# Side-chain recognition in a minibinder for a DUF5672 protein

The target is a DUF5672 domain-containing protein from Bacteroidota: MFFIFGINRKPIGKESRKIYRNGSEVNAIITIYRTYFELFFIPLIPLGKKYSIFIPHSDEYFEQNYFSKMPEDLLEICRDVGRKY

The starting design is an 82-residue minibinder: EIYRVDITFIVEDENGKTETIPYTFEAKSPKEIFRKSLAVFKDFFKKVKAAVKAATAKPNKGGFDWPRIQRITDMMGIVNIN

Folding the sequences together gives this model.
Amino acid sequence: MFFIFGINRKPIGKESRKIYRNGSEVNAIITIYRTYFELFFIPLIPLGKKYSIFIPHSDEYFEQNYFSKMPEDLLEICRDVGRKY
Amino acid sequence: EIYRVDITFIVEDENGKTETIPYTFEAKSPKEIFRKSLAVFKDFFKKVKAAVKAATAKPNKGGFDWPRIQRITDMMGIVNIN
């Protein structure tokens, strides 16, 4: 007897925004994800929005997930962008 | 009653590449299956967190992109082996 379940994320939006870092204005690319609990690869329960942010100028990449943390100032920018999704 | 429990985690990065982490244990009751399964899940998350940390510290690895996990699937099999 086998059960197949998991958590999946799907990108639902991508936004460019200028942000201040170290006294300079740089571009950031924010990706908005929706996460789902899956049973037999069928998304059944939405678990909420998550974000990633990429800063090409400095080659910095952050994710909001269980395994890594995003700096709070960057997370607030992501949440602001994500309000319309 | 003796049960063999197999739990396999499949972790997928944004490029579709996968890593597979298997676990196997025996249990004598449904309560023991639950308890040992929780220990397996805790160990799995500990291992993934360590892998993400290591890959973040040394980024240009040509392999599984631990910082960019997009999907985690687990398969759980339970067989009565008497």
């Amino acid at each position: 007897m086998f059960f197949i379940f998991g958590i999946n994320r799907k990108p639902i939006g991508k936004e460019s925004r200028k942000i201040y870092r170290n006294g300079s204005e740089v571009n950031a690319i924010i990706t908005i994800y929706r996460t789902y609990f899956e049973l037999f690869f069928i998304p059944l329960i939405p678990l909420g929005k998550k974000y990633s942010i990429f800063i090409p100028h400095s080659d910095e990449y952050f994710e909001q997930n269980y395994f890594s943390k995003m700096p709070e100032d960057l997370l607030e920018i992501c949440r602001d962008v994500g309000r319309k999704y | 009653e003796i049960y063999r429990v197999d739990i396999t985690f499949i972790v997928e990065d944004e490029n579709g590449k996968t890593e597979t982490i298997p676990y196997t244990f025996e249990a004598k009751s449904p309560k023991e299956i639950f308890r040992k399964s929780l220990a397996v899940f805790k160990d799995f998350f500990k291992k993934v967190k360590a892998a993400v940390k290591a890959a973040t510290a040394k980024p240009n690895k040509g392999g599984f992109d631990w910082p960019r996990i997009q999907r985690i699937t687990d398969m759980m099999g339970i067989v009565n082996i008497n």

The site centres on the target's N-terminal strand, M1 to R9, which pairs with the binder's third strand through backbone hydrogen bonds. The binder's first helix lies against target F5 and F67, while binder E14 and R71 form salt bridges with target R9 and E38, respectively. All structures, and all judgements of whether binding rises, falls or holds, are computed rather than measured. Residues belong to the binder unless marked as the target's.

## 1. I72→V

Carrying I72→V, the binder is predicted to bind better than the starting design. Both residues at this third-strand position pair with the backbone of target I7 and touch target F67, which now also meets helix residue K49. Removing one carbon may let that ring settle between strand and helix. The substitution is kept.

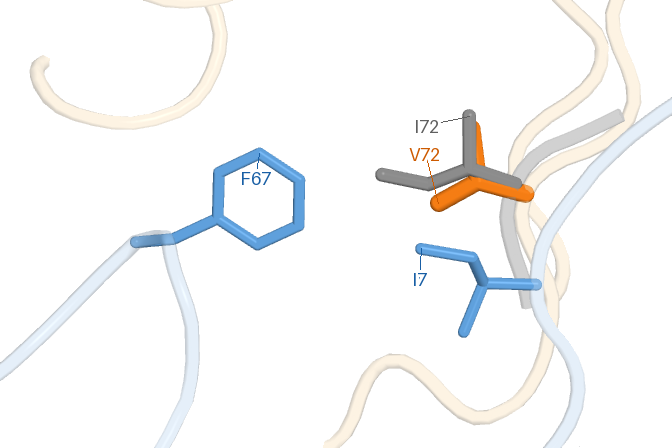
I72→V beside target I7 and F67, with the old side chain gray, the new one orange and target residues blue. In every panel, a dashed line is a polar contact in that particular model; the text follows the consensus of the predictions, so the two can differ.

## 2. I69→Y

If I69→Y is applied to the best design so far, predicted binding falls sharply. In the loop before the third strand, isoleucine touches target F67 and hydrogen-bonds through its backbone to target R9. The mutant cannot be placed reliably on the target, perhaps because tyrosine is too bulky here. I69 stays.

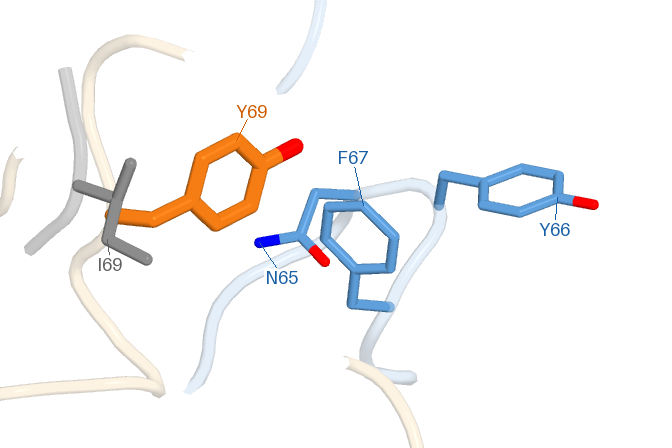
I69→Y with target N65, Y66 and F67.

## 3. D74→N

D74→N does essentially nothing to modelled binding relative to the best design so far. Either strand residue pairs with the backbone of target F5 and rests against it, though the mutant loses the contact between T73 and target F41. Removing the charge alone seems to offer little, and the substitution is set aside.

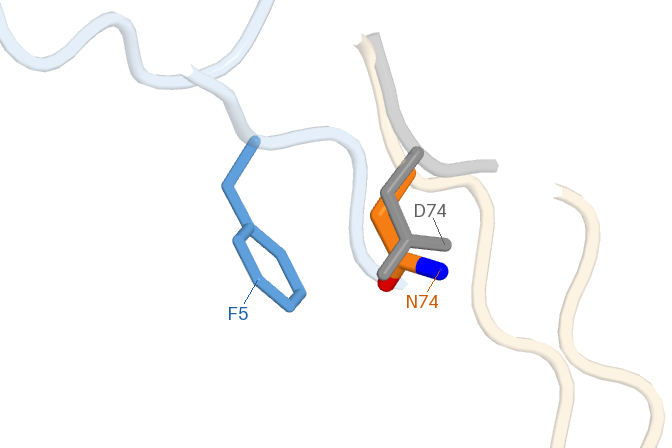
D74→N beside target F5.

## 4. V48→A

The V48→A mutant is predicted to be a far worse binder than the best design so far. Valine reaches from the helix to target F67; with alanine, no dependable binding arrangement emerges. Losing two methyl groups probably leaves the ring poorly supported. V48 is retained.

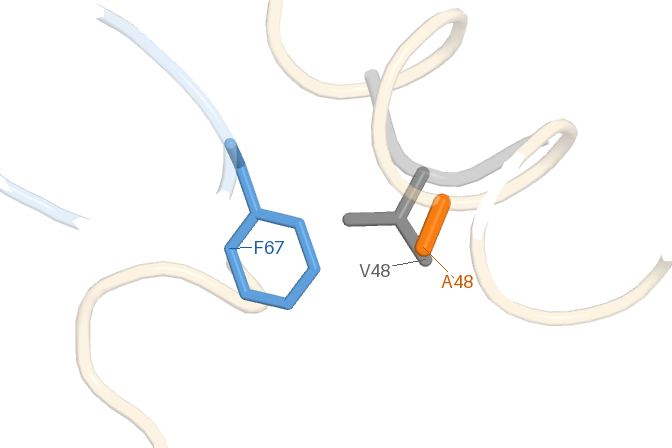
V48→A near target F67, with the mutant superimposed on the earlier design's pose.

## 5. F41→M

With F41→M, the binder is severely impaired in computed binding against the best design so far. This helix phenylalanine lies against target F5, whereas the mutant's placement is uncertain. Flexible methionine, although hydrophobic, may be unable to replace a broad, rigid ring. The phenylalanine remains.

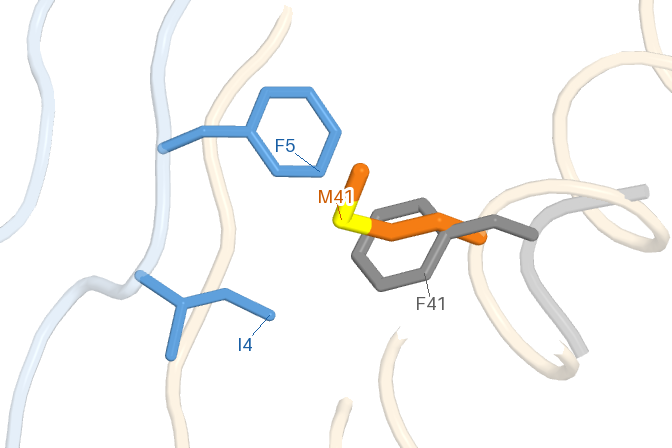
Binder F41→M with target I4 and F5.

## 6. T73→S

When T73→S is made in the best design so far, expected binding drops steeply. Threonine touches target F41, and the serine mutant yields no trustworthy complex. That contact disappears harmlessly with D74→N, so a likelier cause is the loss of threonine's β-branching, which favors a strand conformation. T73 stays.

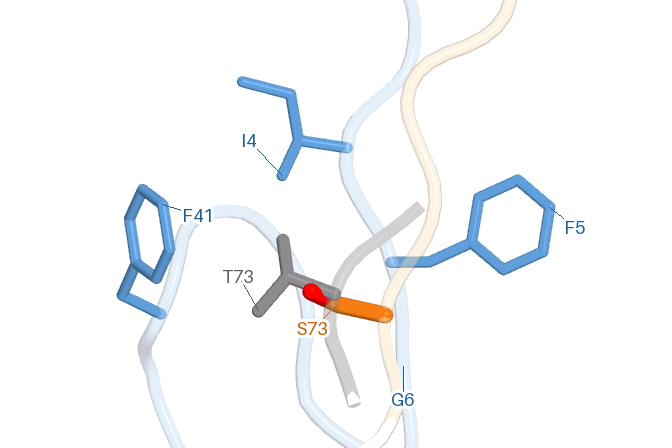
T73→S among target I4, F5, G6 and F41.

## 7. D74→V

D74→V greatly improves predicted binding over the best design so far. The backbone pairing and packing with target F5 persist, and helix residue F44 now reaches target F67. Nonpolar and β-branched, valine plausibly suits both the aromatic neighbour and the strand better than aspartate or asparagine does. It is carried forward alongside V72.

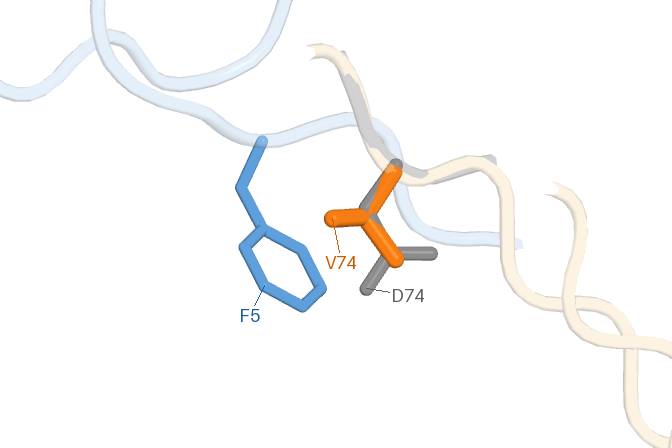
D74→V beside target F5.

## 8. Q70→H

The Q70→H mutant is modelled as a worse binder than the best design so far. At the start of the third strand, both residues pair with target R9 and lie against it, but glutamine makes a further hydrogen bond to its backbone. Histidine's shorter, stiffer side chain presumably cannot reach. E14 is no longer close to the like-charged target E63, but that apparently does not compensate. Q70 is retained.

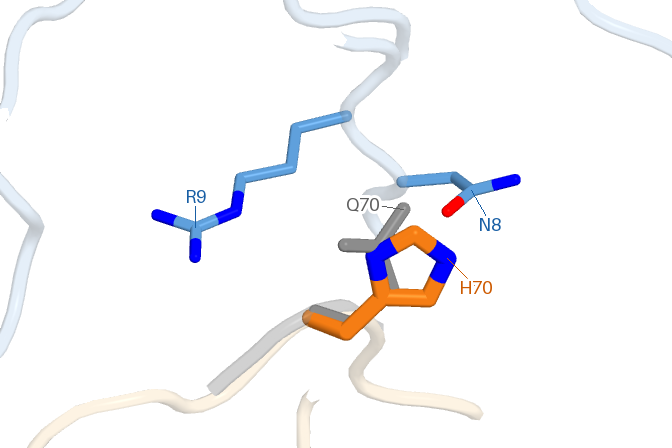
Q70→H with target N8 and R9.

## 9. I78→L

Carrying I78→L, the binder about matches the best design so far in predicted binding. At the far end of the strand, leucine keeps the backbone hydrogen bond to target M1 but no longer packs against it. That packing appears dispensable. With nothing gained, I78 stays.

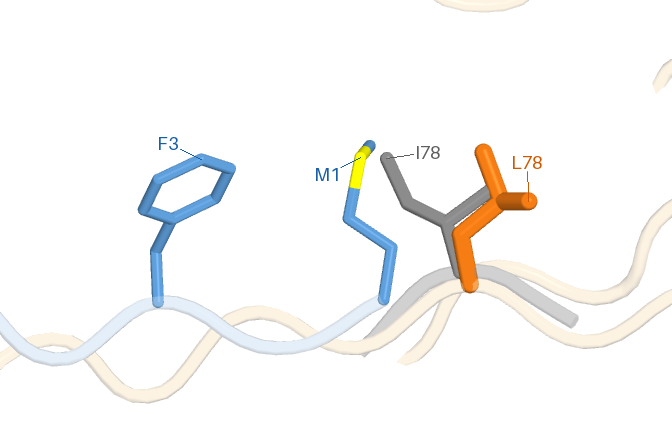
I78→L with target M1 and F3.

## 10. R71→W

If R71→W is applied to the best design so far, computed binding goes down markedly. Tryptophan preserves this strand position's contact with target N8 and touches target F41, which T73 ceases to do. The salt bridge to target E38 is gone, and aromatic packing seems a poor exchange for it. R71 remains.

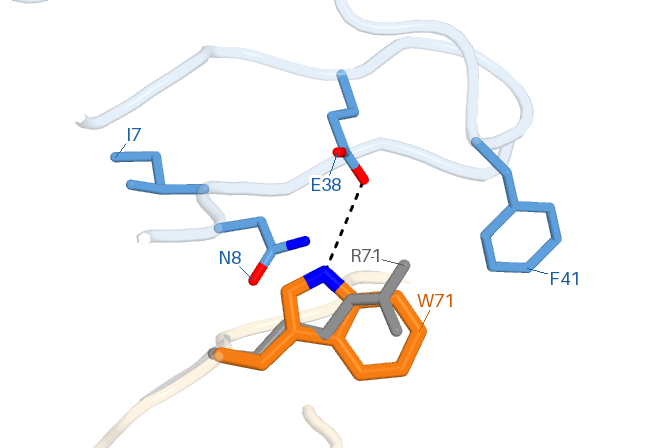
R71→W among target I7, N8, E38 and F41.

## 11. M75→L

M75→L has almost no effect on predicted binding relative to the best design so far. Both side chains extend from the strand onto target F2 and I4, suggesting that either hydrophobic shape serves. T73 again loses contact with target F41 at no evident cost. The substitution is not adopted.

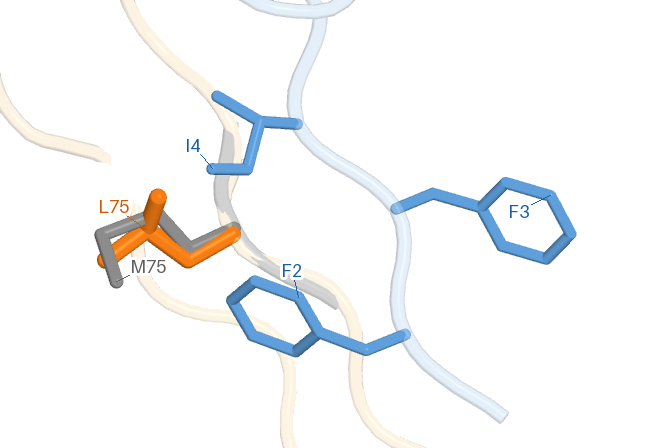
M75→L with target F2, F3 and I4.

## 12. V72→A

The V72→A mutant is expected to bind less well than the best design so far. Alanine still pairs with target I7 but falls short of target F67, and I69 and Q70 each lose a hydrogen bond to target R9. Since valine also outperforms isoleucine, the position seems to favor an intermediate size. V72 stays.

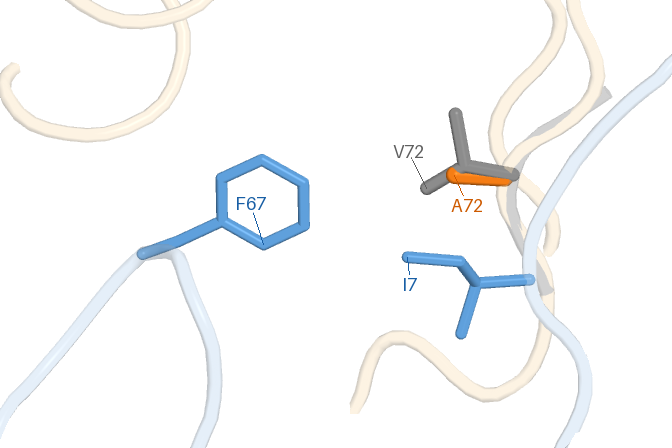
V72→A beside target I7 and F67.

## 13. V48→L

With V48→L, modelled binding is far weaker than in the best design so far. Leucine still touches target F67, but F44 and I69 no longer do; E14 also loses its unfavorable proximity to target E63. The longer side chain may push the ring away from its other partners. Together with the alanine result, this suggests a tight size requirement, and V48 is retained.

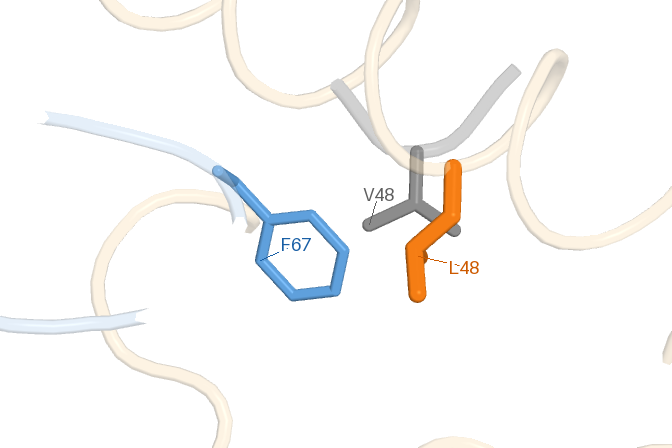
V48→L beside target F67.

## 14. P67→I

When P67→I is made in the best design so far, predicted binding goes up. Both loop residues rest on target Y61, so the contacts alone do not explain the gain. Isoleucine may fit the ring better or relieve proline's backbone constraint. It is kept, joining V72 and V74.

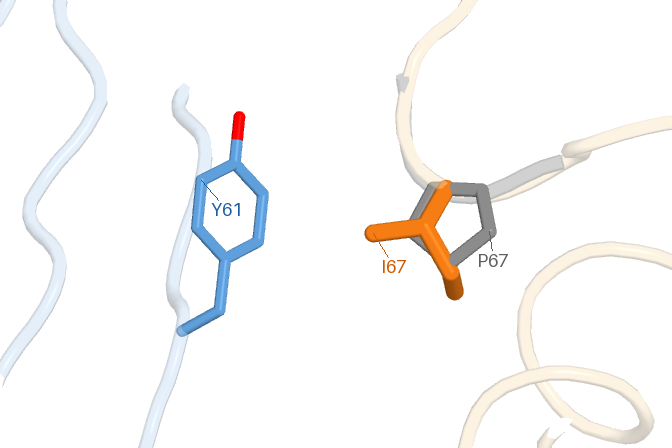
Binder P67→I beside target Y61.

## 15. V74→F

V74→F greatly reduces computed binding relative to the best design so far. Phenylalanine keeps the pairing and packing with target F5 and additionally touches target G6. The large ring may crowd the paired strands, which would mean that this position needs compactness as well as nonpolar character. V74 remains.

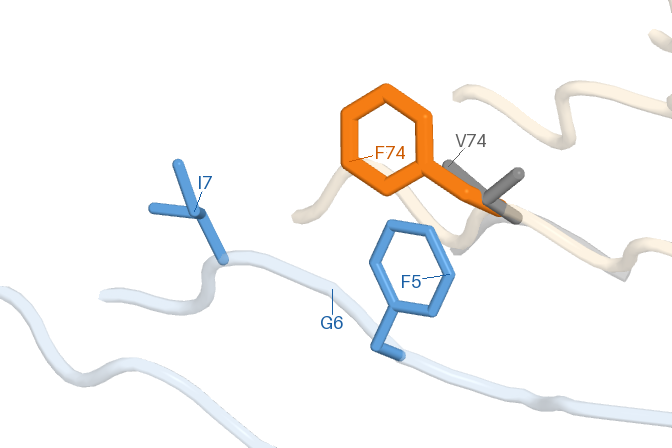
V74→F with target F5, G6 and I7.

## 16. I78→H

The I78→H mutant is predicted to be a weaker binder than the best design so far. Both the backbone hydrogen bond and the packing with target M1 survive, leaving no lost contact to blame. Because leucine is tolerated, histidine's polarity or ring shape may be the drawback. I78 stays.

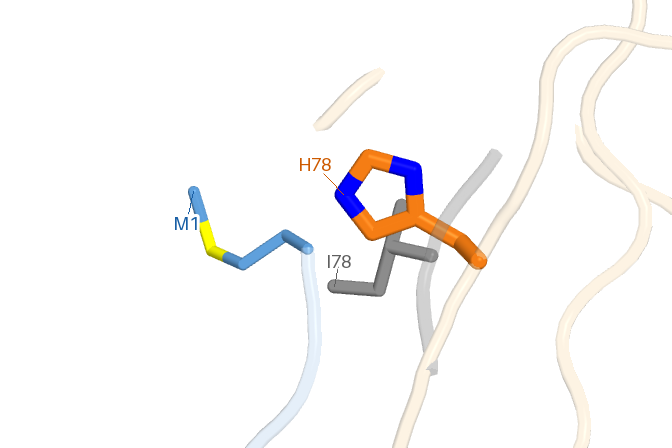
I78→H beside target M1.

## The final design and what the target favors

The best design overall combines P67→I, I72→V and D74→V. It is predicted to bind far better than the start, and its interface is modelled with confidence.

Its sequence is: EIYRVDITFIVEDENGKTETIPYTFEAKSPKEIFRKSLAVFKDFFKKVKAAVKAATAKPNKGGFDWIRIQRVTVMMGIVNIN

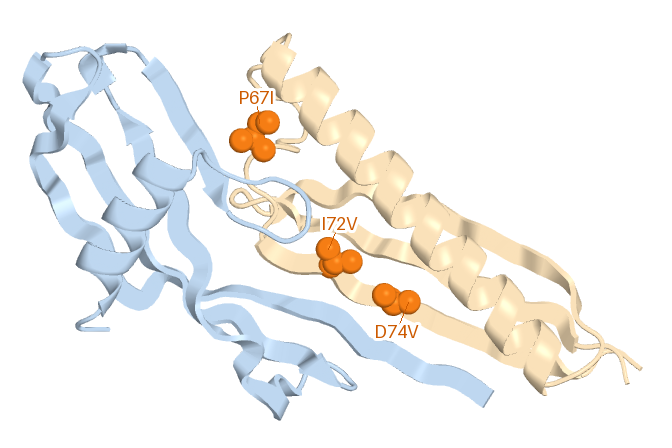
The final complex, with the target pale blue, the binder pale orange and the side chains that differ from the start as orange spheres.

The predictions favor a binder strand whose positions 70, 72, 74, 76 and 78 pair with the target's N-terminal strand. Compact β-branched residues do best in its middle: valine at 72 and 74, threonine at 73. Isoleucine or alanine at 72, serine at 73, and a polar or bulky residue at 74 all fare worse. Positions 75 and 78 accept leucine, although histidine at 78 is disfavored.

They also favor closely fitted hydrophobic partners for the target's aromatic rings. Target F67 is surrounded by F44, F45, V48, K49, I69 and V72; target F5 meets binder F41 and V74; and target Y61 meets I67 and R68. Shrinking or enlarging V48, placing tyrosine at 69, or exchanging the ring at 41 for methionine carries a large predicted cost.

Among the polar contacts, the predictions favor glutamine at 70, hydrogen-bonded to the backbone of target R9, and arginine at 71, opposite target E38. Ring-bearing replacements that give up these interactions are best avoided.